Interviewer: What surface does this binder cover? Its target is a putative bacterial transcriptional regulator, possibly just one domain of it.

The target sequence is: MKKKLLLSTALFFAGLVQANNIHLNQPLPAVTVTDSGEVTLQDGKIGHKPWYSQELKGKVRVLQHIAGRVSAQKMNNDLMVLLGKEKLNPKNYQTTTIINGDDEMFGTGFLIERAVNNGKKDHPGTQVVMDNKGVVKKAWDLKPEDSLIVVLDKAGKVRFVNEGKLTQAQIKEVLDLTQKLQ

The starting 70-residue minibinder is: DEFEEAVEEERKEIDVSPEDMEELVADMRESGFKDEDILEMLTLGKSYFKGPEEFLEVIRAEMKKRRAAQ

The two are predicted to dock like this:
Amino acid sequence: MKKKLLLSTALFFAGLVQANNIHLNQPLPAVTVTDSGEVTLQDGKIGHKPWYSQELKGKVRVLQHIAGRVSAQKMNNDLMVLLGKEKLNPKNYQTTTIINGDDEMFGTGFLIERAVNNGKKDHPGTQVVMDNKGVVKKAWDLKPEDSLIVVLDKAGKVRFVNEGKLTQAQIKEVLDLTQKLQ
Amino acid sequence: DEFEEAVEEERKEIDVSPEDMEELVADMRESGFKDEDILEMLTLGKSYFKGPEEFLEVIRAEMKKRRAAQ
């Protein structure tokens, strides 16, 4: 009699399936962002250039894809702060942040753009990509309004992937991977 | 209700007068912002401006720009 309740509850949640199409030990699916693309800083001036996912080779990389809204930006900020403190060698490591402008709330784009540009000026070694059309979310089959964390090795292959807020154990795993894979 | 409480919380953190916040919220509504959009704007502005004078100046200028485009 009591056995039916235990069976149904356990089975229903045991198979949580990752919805995105990102797979361990494979490259990220190919994508190009041209609107606006990668944020550049030259002689103190912000600019943009086309960005290609093939550029994600050559360095160990923590990649963050976030909706252009406060809730997504805050979701894994703890990890990003800790990565900044590690002072990883820029010859071997780079952080990439991709911001999905298509998921912005109404009328806030000017503040998001201001924040992105100021962030690039404060951290010029970080790769920042502004994806106004949401082509990356579509190409990687990502959840809307969310945060994705990926760790890439120097060959551009996925060694960690998670959509949503990382647990403390996952934060430690990501930090350990960035050290190990250099 | 929940919106009004959230706006009051942001007002106190930003340190703007109740009168200035009331005018700003009304201005955003006239520009087509809904309650959730207003809260996002206040939260972002709180994070990126150094004080209440810059906060008001920048958002008022943006609302004026939007009215001129209508």

Designer: It covers a largely hydrophobic patch formed by target Val70, the loop from Met105 to Gly107, and the helix carrying Thr108, Phe110, Leu111 and Ile112. The binder's third helix makes most of the contacts, helped by its flanking loops and the fourth helix. All structures and binding effects here are predictions from computer-modelled interfaces, not measurements. Each round edits the working design, meaning the best binder so far.

Interviewer: Do phenylalanine 33 to aspartate, aspartate 37 to asparagine and arginine 66 to methionine together damage the interface?

Designer: Yes, predicted binding suffers, so the starting design stays. Binder Phe33 and Asp37 originally rest against target Phe106, while Arg66 hydrogen-bonds to the backbone of target Gly107. The variant has no reliable placement, and no single edit can be blamed.

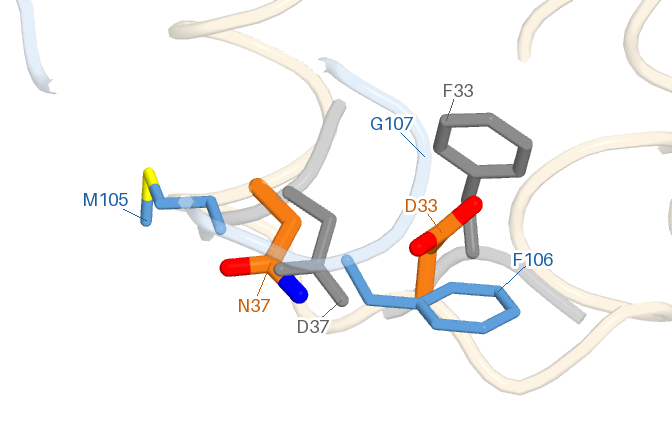
Aspartate 37 to asparagine and phenylalanine 33 to aspartate, with old side chains gray, new ones orange, and target Met105, Phe106 and Gly107 blue. The close-ups each come from a single predicted structure, whose polar contacts are dashed; the text counts only contacts that most of the models share.

Interviewer: Does threonine 43 to alanine reduce binding?

Designer: No, it increases predicted binding and is kept. Both side chains touch target Val70, though binder Phe49 loses contact with target Arg114. Perhaps a small methyl group suits the nonpolar valine better than threonine's branched, hydroxyl-bearing side chain.

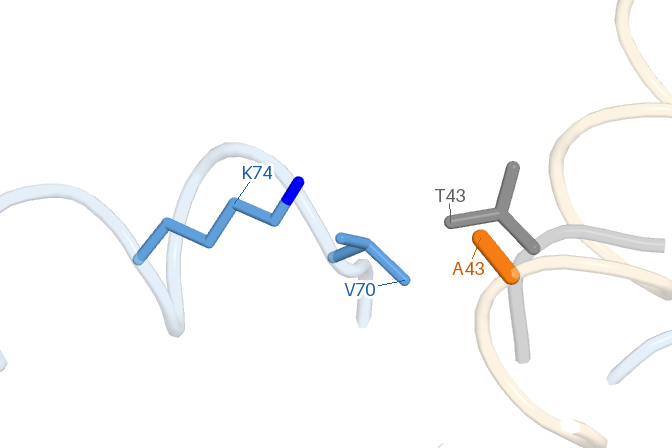
Threonine 43 to alanine, beside target Val70 and Lys74.

Interviewer: True or false: phenylalanine 49 to leucine with isoleucine 59 to valine makes a weaker binder.

Designer: False, it is predicted to be stronger, and both edits carry forward. Binder Leu49 keeps the contact with target Leu111 and adds Arg114. Binder Ile59 only grazes target Phe110, and valine makes no lasting contact. Leucine may fit better than the rigid ring, but the two effects cannot be separated.

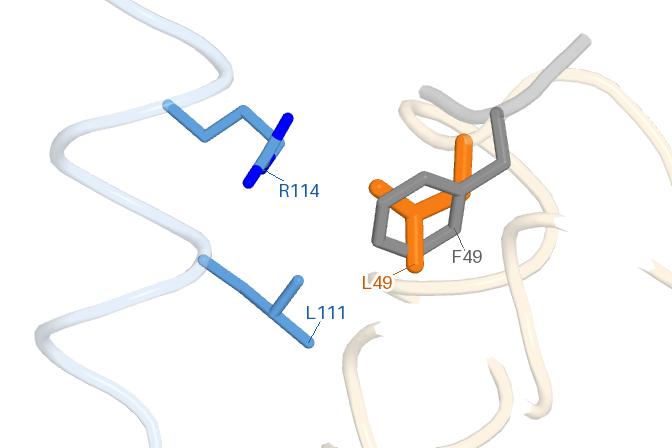
Phenylalanine 49 to leucine, with target Leu111 and Arg114.

Interviewer: Is tyrosine 48 to arginine likely to gain or lose affinity?

Designer: It is predicted to lose a great deal, and is dropped. Binder Tyr48 lies against target Ala115, whereas the arginine variant finds no dependable pose. A positive charge may be unwelcome near target Arg114, though that is an inference.

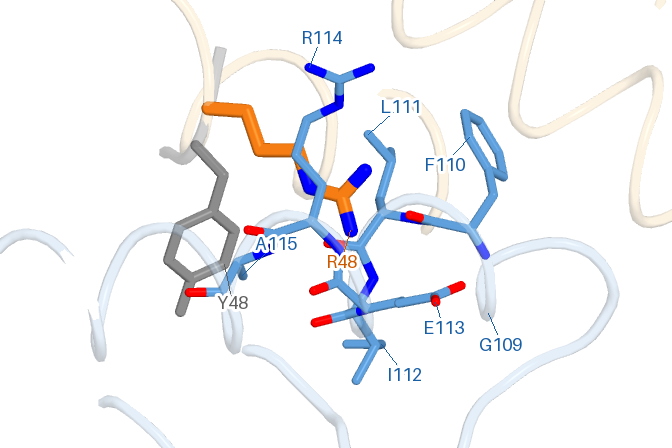
Tyrosine 48 to arginine, overlaid on the earlier pose beside target Leu111, Arg114 and Ala115.

Interviewer: What's serine 47 to isoleucine likely to do to binding?

Designer: It is expected to enhance it, and joins the working design. Serine has no stable partner, while isoleucine reaches target Val70, plausibly burying more nonpolar surface. Binder Asp37 also gains a hydrogen bond to the backbone of target Phe106.

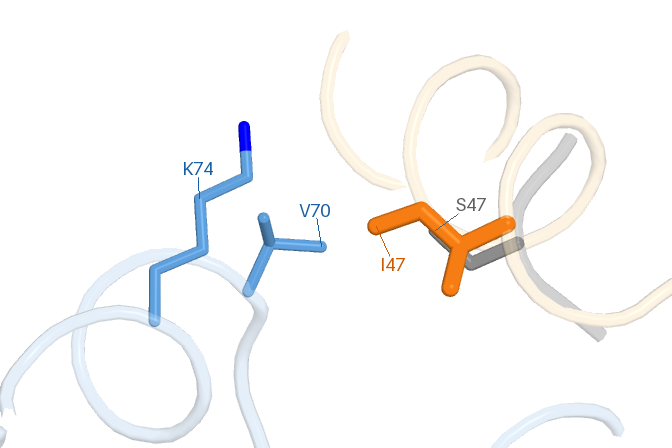
Serine 47 to isoleucine, near target Val70 and Lys74.

Interviewer: Can you tell me whether aspartate 37 to glutamine damages the interface?

Designer: Yes, modelled binding suffers, so the edit is set aside. Glutamine keeps the hydrogen bond to target Phe106 but stops packing against it, as does binder Phe33. Contacts with target Arg69 and Thr108 also thin out. New polar links, including a salt bridge from binder Lys50 to target Asp122, apparently do not compensate.

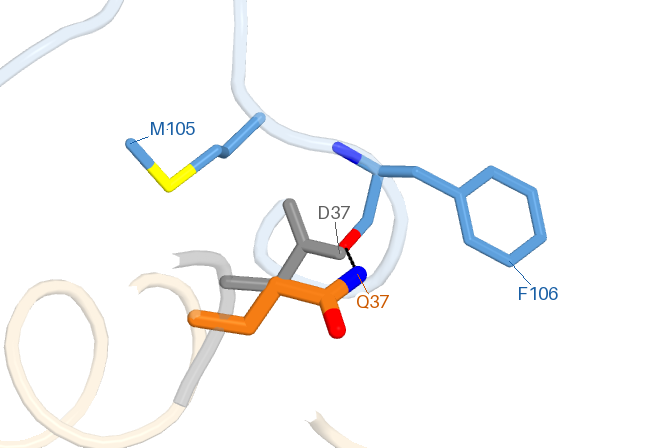
Aspartate 37 to glutamine, with target Met105 and Phe106.

Interviewer: Does combining aspartate 37 to phenylalanine, glutamate 40 to methionine and leucine 44 to asparagine reduce binding?

Designer: Yes, predicted binding falls sharply, and none is kept. Binder Asp37 and Glu40 normally hydrogen-bond to the target backbone, and Leu44 nestles among target Val70, Thr108, Leu111 and Ile112. The variant cannot be placed confidently. Making hydrogen-bonding positions greasy and a greasy position polar could each contribute.

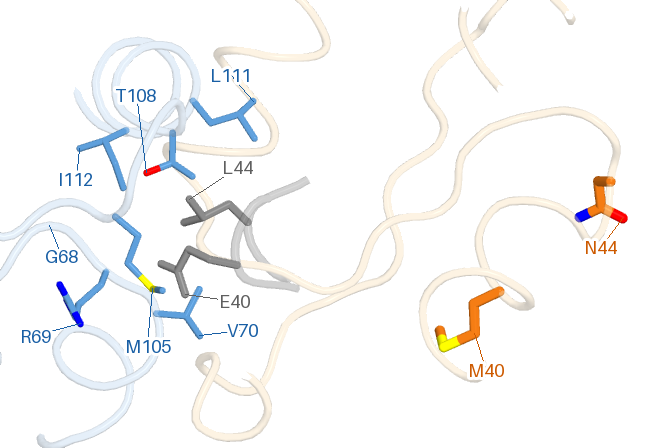
Glutamate 40 to methionine and leucine 44 to asparagine, overlaid on the earlier pose with target Val70, Met105 and Leu111.

Interviewer: True or false: leucine 44 to isoleucine weakens the binder.

Designer: False; its computed binding barely shifts, and the working design stands. Isoleucine holds target Leu111 and Ile112 but releases Val70 and Thr108. Binder Tyr48 gains hydrogen bonds to target Gln73 and Asn118, while binder Asp37 loses its own. The gains and losses seem to cancel.

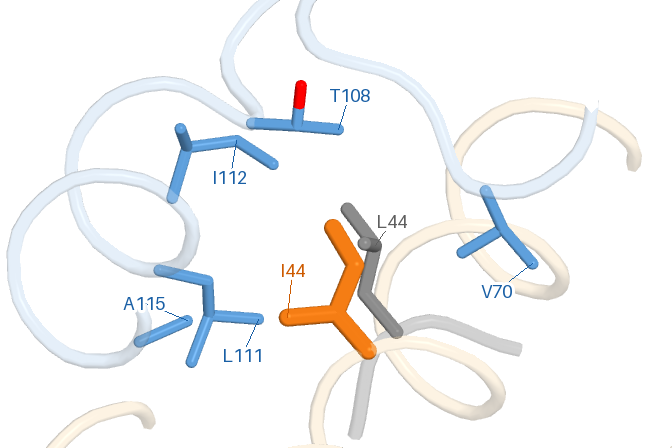
Leucine 44 to isoleucine, among target Val70, Thr108, Leu111 and Ile112.

Interviewer: Assess whether phenylalanine 33 to valine with alanine 43 to valine gains or loses affinity.

Designer: A large loss is predicted, so both are discarded. Binder Val43 still touches target Val70, but Val33 lacks the ring's contacts with target Phe106 and Gly107, and binder Asp37 lets go of that loop too. Uncovering the loop is a plausible cost, though neither edit is isolated.

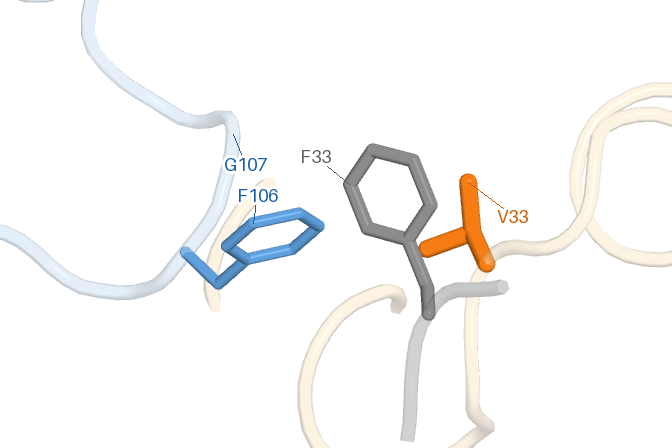
Phenylalanine 33 to valine, beside target Phe106 and Gly107.

Interviewer: What's aspartate 37 to isoleucine likely to do?

Designer: It diminishes predicted binding and is not kept. Isoleucine touches target Met105 instead of Phe106, and its side chain cannot hydrogen-bond. As with glutamine, binder Phe33 leaves target Phe106 and binder Met41 leaves target Thr108, so some of the cost may fall on neighbours.

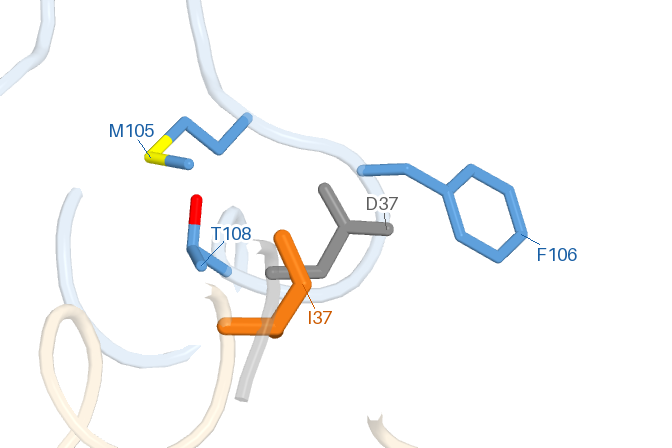
Aspartate 37 to isoleucine, with target Met105, Phe106 and Thr108.

Interviewer: Do glutamate 40 to lysine, glutamate 54 to aspartate and glutamate 62 to aspartate damage the interface?

Designer: Yes, predicted binding suffers badly, and all are dropped. Binder Asp54 preserves the salt bridge to target Arg114, and Asp62 still meets target Phe110. Binder Lys40, however, loses all of glutamate's contacts, including the hydrogen bond to target Val70's backbone. Charge reversal beside target Arg69 is a suspect, unproven with three edits together.

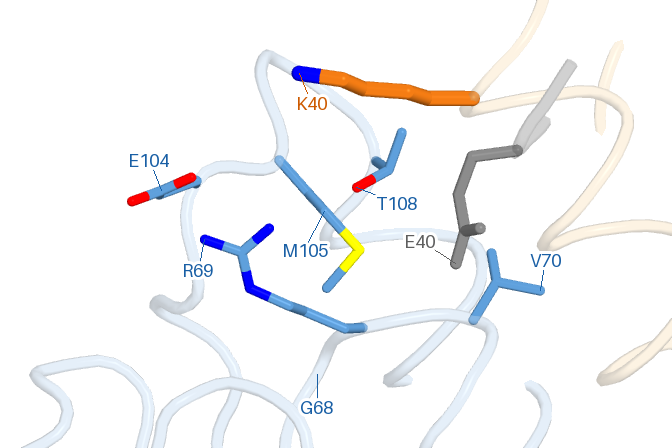
Glutamate 40 to lysine, near target Arg69, Val70, Met105 and Thr108.

Interviewer: Do aspartate 1 to serine, aspartate 37 to glutamine and leucine 44 to isoleucine together reduce binding?

Designer: No, they increase predicted binding, and all enter the working design. Binder position 1 has no steady target contact either way. Binder Gln37 keeps its bond to target Phe106, Ile44 holds target Leu111 and Ile112, and binder Tyr48 again bonds to target Gln73 and Asn118. Alone, the glutamine edit is unfavorable and the isoleucine edit neutral; the contacts do not explain the combined gain.

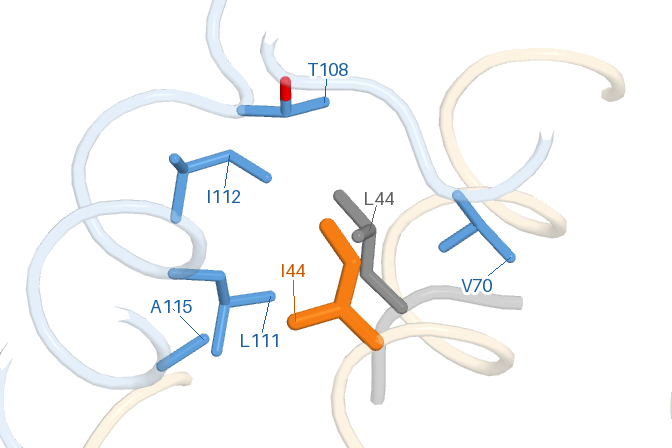
Leucine 44 to isoleucine, with target Val70, Leu111, Ile112 and Ala115.

Interviewer: True or false: glutamate 40 to valine makes a weaker binder.

Designer: True, it is predicted to be far weaker, so glutamate stays. Valine touches target Met105 but loses both the packing and the backbone hydrogen bond at Val70. Binder Gln37 also loses its bond to target Phe106. This suggests the site needs glutamate's reach and hydrogen-bonding carboxylate.

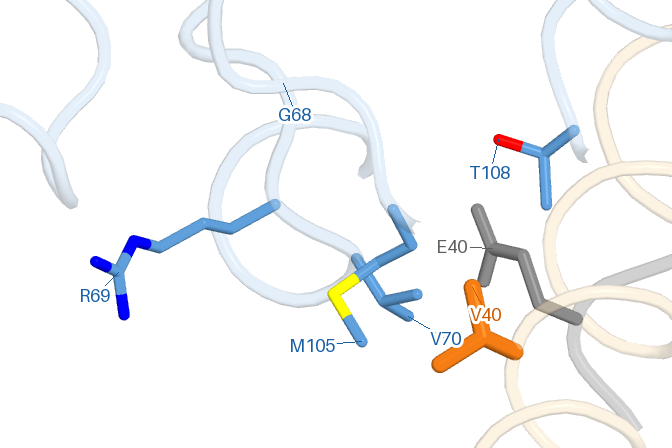
Glutamate 40 to valine, beside target Arg69, Val70 and Met105.

Interviewer: Is tyrosine 48 to glutamate with arginine 67 to lysine likely to gain or lose affinity?

Designer: It is expected to lose heavily, and neither edit is kept. Binder Glu48 still touches target Ala115 but forfeits the hydrogen bonds to Gln73 and Asn118. Binder position 67 has no stable target contact before or after. Given arginine's result at 48, either charge may be poorly tolerated there, although the second edit could contribute.

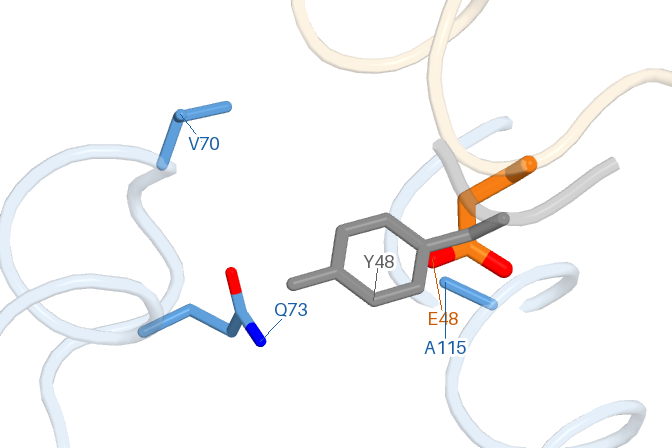
Tyrosine 48 to glutamate, with target Val70, Gln73 and Ala115.

Interviewer: What's isoleucine 44 to tyrosine likely to do to binding?

Designer: Diminish it greatly, by prediction, so isoleucine remains. Tyrosine keeps target Leu111 and Ile112, reaches Val70, and hydrogen-bonds to the backbone of Gly68 and Arg69. Yet binder Val59 loses the contacts it has by now with target Phe110 and Leu111. The bulky ring may push the fourth helix out of place.

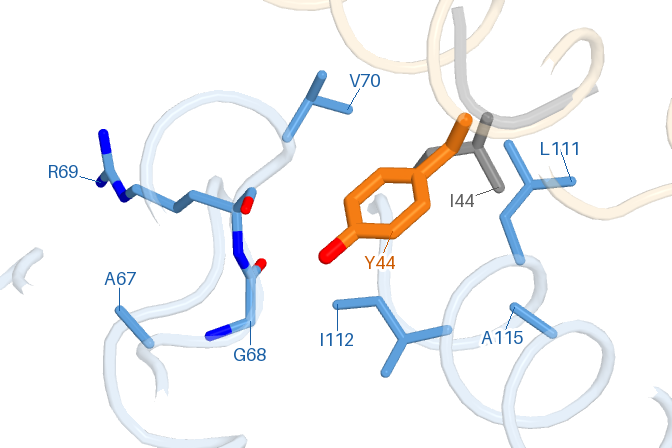
Isoleucine 44 to tyrosine, among target Gly68, Arg69, Val70, Leu111 and Ile112.

Interviewer: Would leucine 49 to alanine damage the interface?

Designer: Yes, modelled binding suffers severely, and leucine is retained. Binder Leu49 leans on target Arg114, while the alanine variant has no convincing bound arrangement. Since phenylalanine also supports an interface, this loop position probably needs a sizeable hydrophobic side chain.

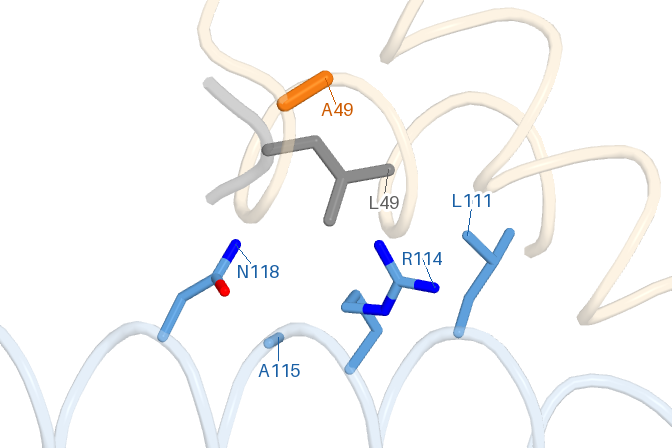
Leucine 49 to alanine, overlaid on the earlier pose with target Leu111, Arg114, Ala115 and Asn118.

Interviewer: Does tyrosine 48 to glycine reduce binding?

Designer: No, predicted binding increases, and the edit is kept. Glycine gives up target Gln73 and Ala115 but retains the hydrogen bond to Asn118, which uses the binder's backbone. Binder Glu40 regains target Thr108 and binder Ile47 regains target Val70, although binder Lys46 approaches the similarly charged target Lys74. Removing the ring without adding a charge may let the helix settle better.

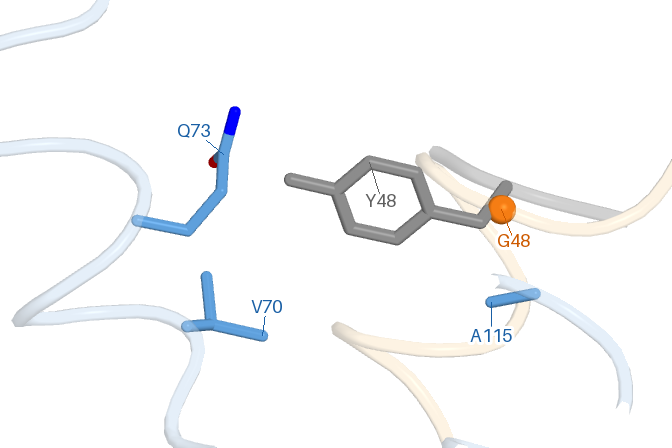
Tyrosine 48 to glycine, near target Val70, Gln73 and Ala115.

Interviewer: Which design comes out best overall?

Designer: That glycine variant, which has a confidently modelled interface and is predicted to bind far better than the start. It carries binder Ser1, Gln37, Ala43, Ile44, Ile47, Gly48, Leu49 and Val59.

Its sequence is: SEFEEAVEEERKEIDVSPEDMEELVADMRESGFKDEQILEMLAIGKIGLKGPEEFLEVVRAEMKKRRAAQ

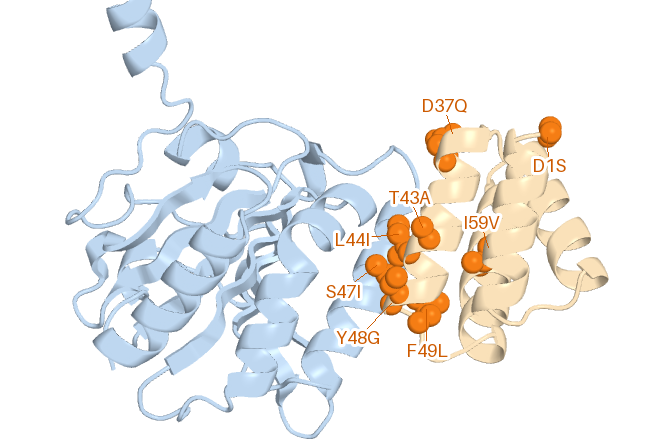
The whole final complex, with the target pale blue, the binder pale orange, and side chains that differ from the start as orange spheres.

Interviewer: So what does this target want from a binder?

Designer: The predictions favor a snug hydrophobic centre. Binder Met41 and an isoleucine or leucine at 44 cover the area around target Leu111, while binder Ala43 and Ile47 cover target Val70. A substantial nonpolar side chain at binder 49, such as leucine, meets target Leu111 and Arg114.

Around that centre, they favor binder Glu40 bonding to target Val70's backbone, and probably an aromatic ring at binder 33 over the target loop. Binder 37 does best with a hydrogen bond to that loop, from aspartate or, only alongside its companion edits, glutamine. Binder 48 needs no side chain to reach target Asn118. On the binder's fourth helix, Glu54 pairs with target Arg114, while Val58, Val59 and Glu62 cover target Phe110.

The predictions disfavor losing the carboxylate at binder 40, isoleucine at 37, a bulky ring at 44, shrinking 49 to alanine, and probably either charge at 48.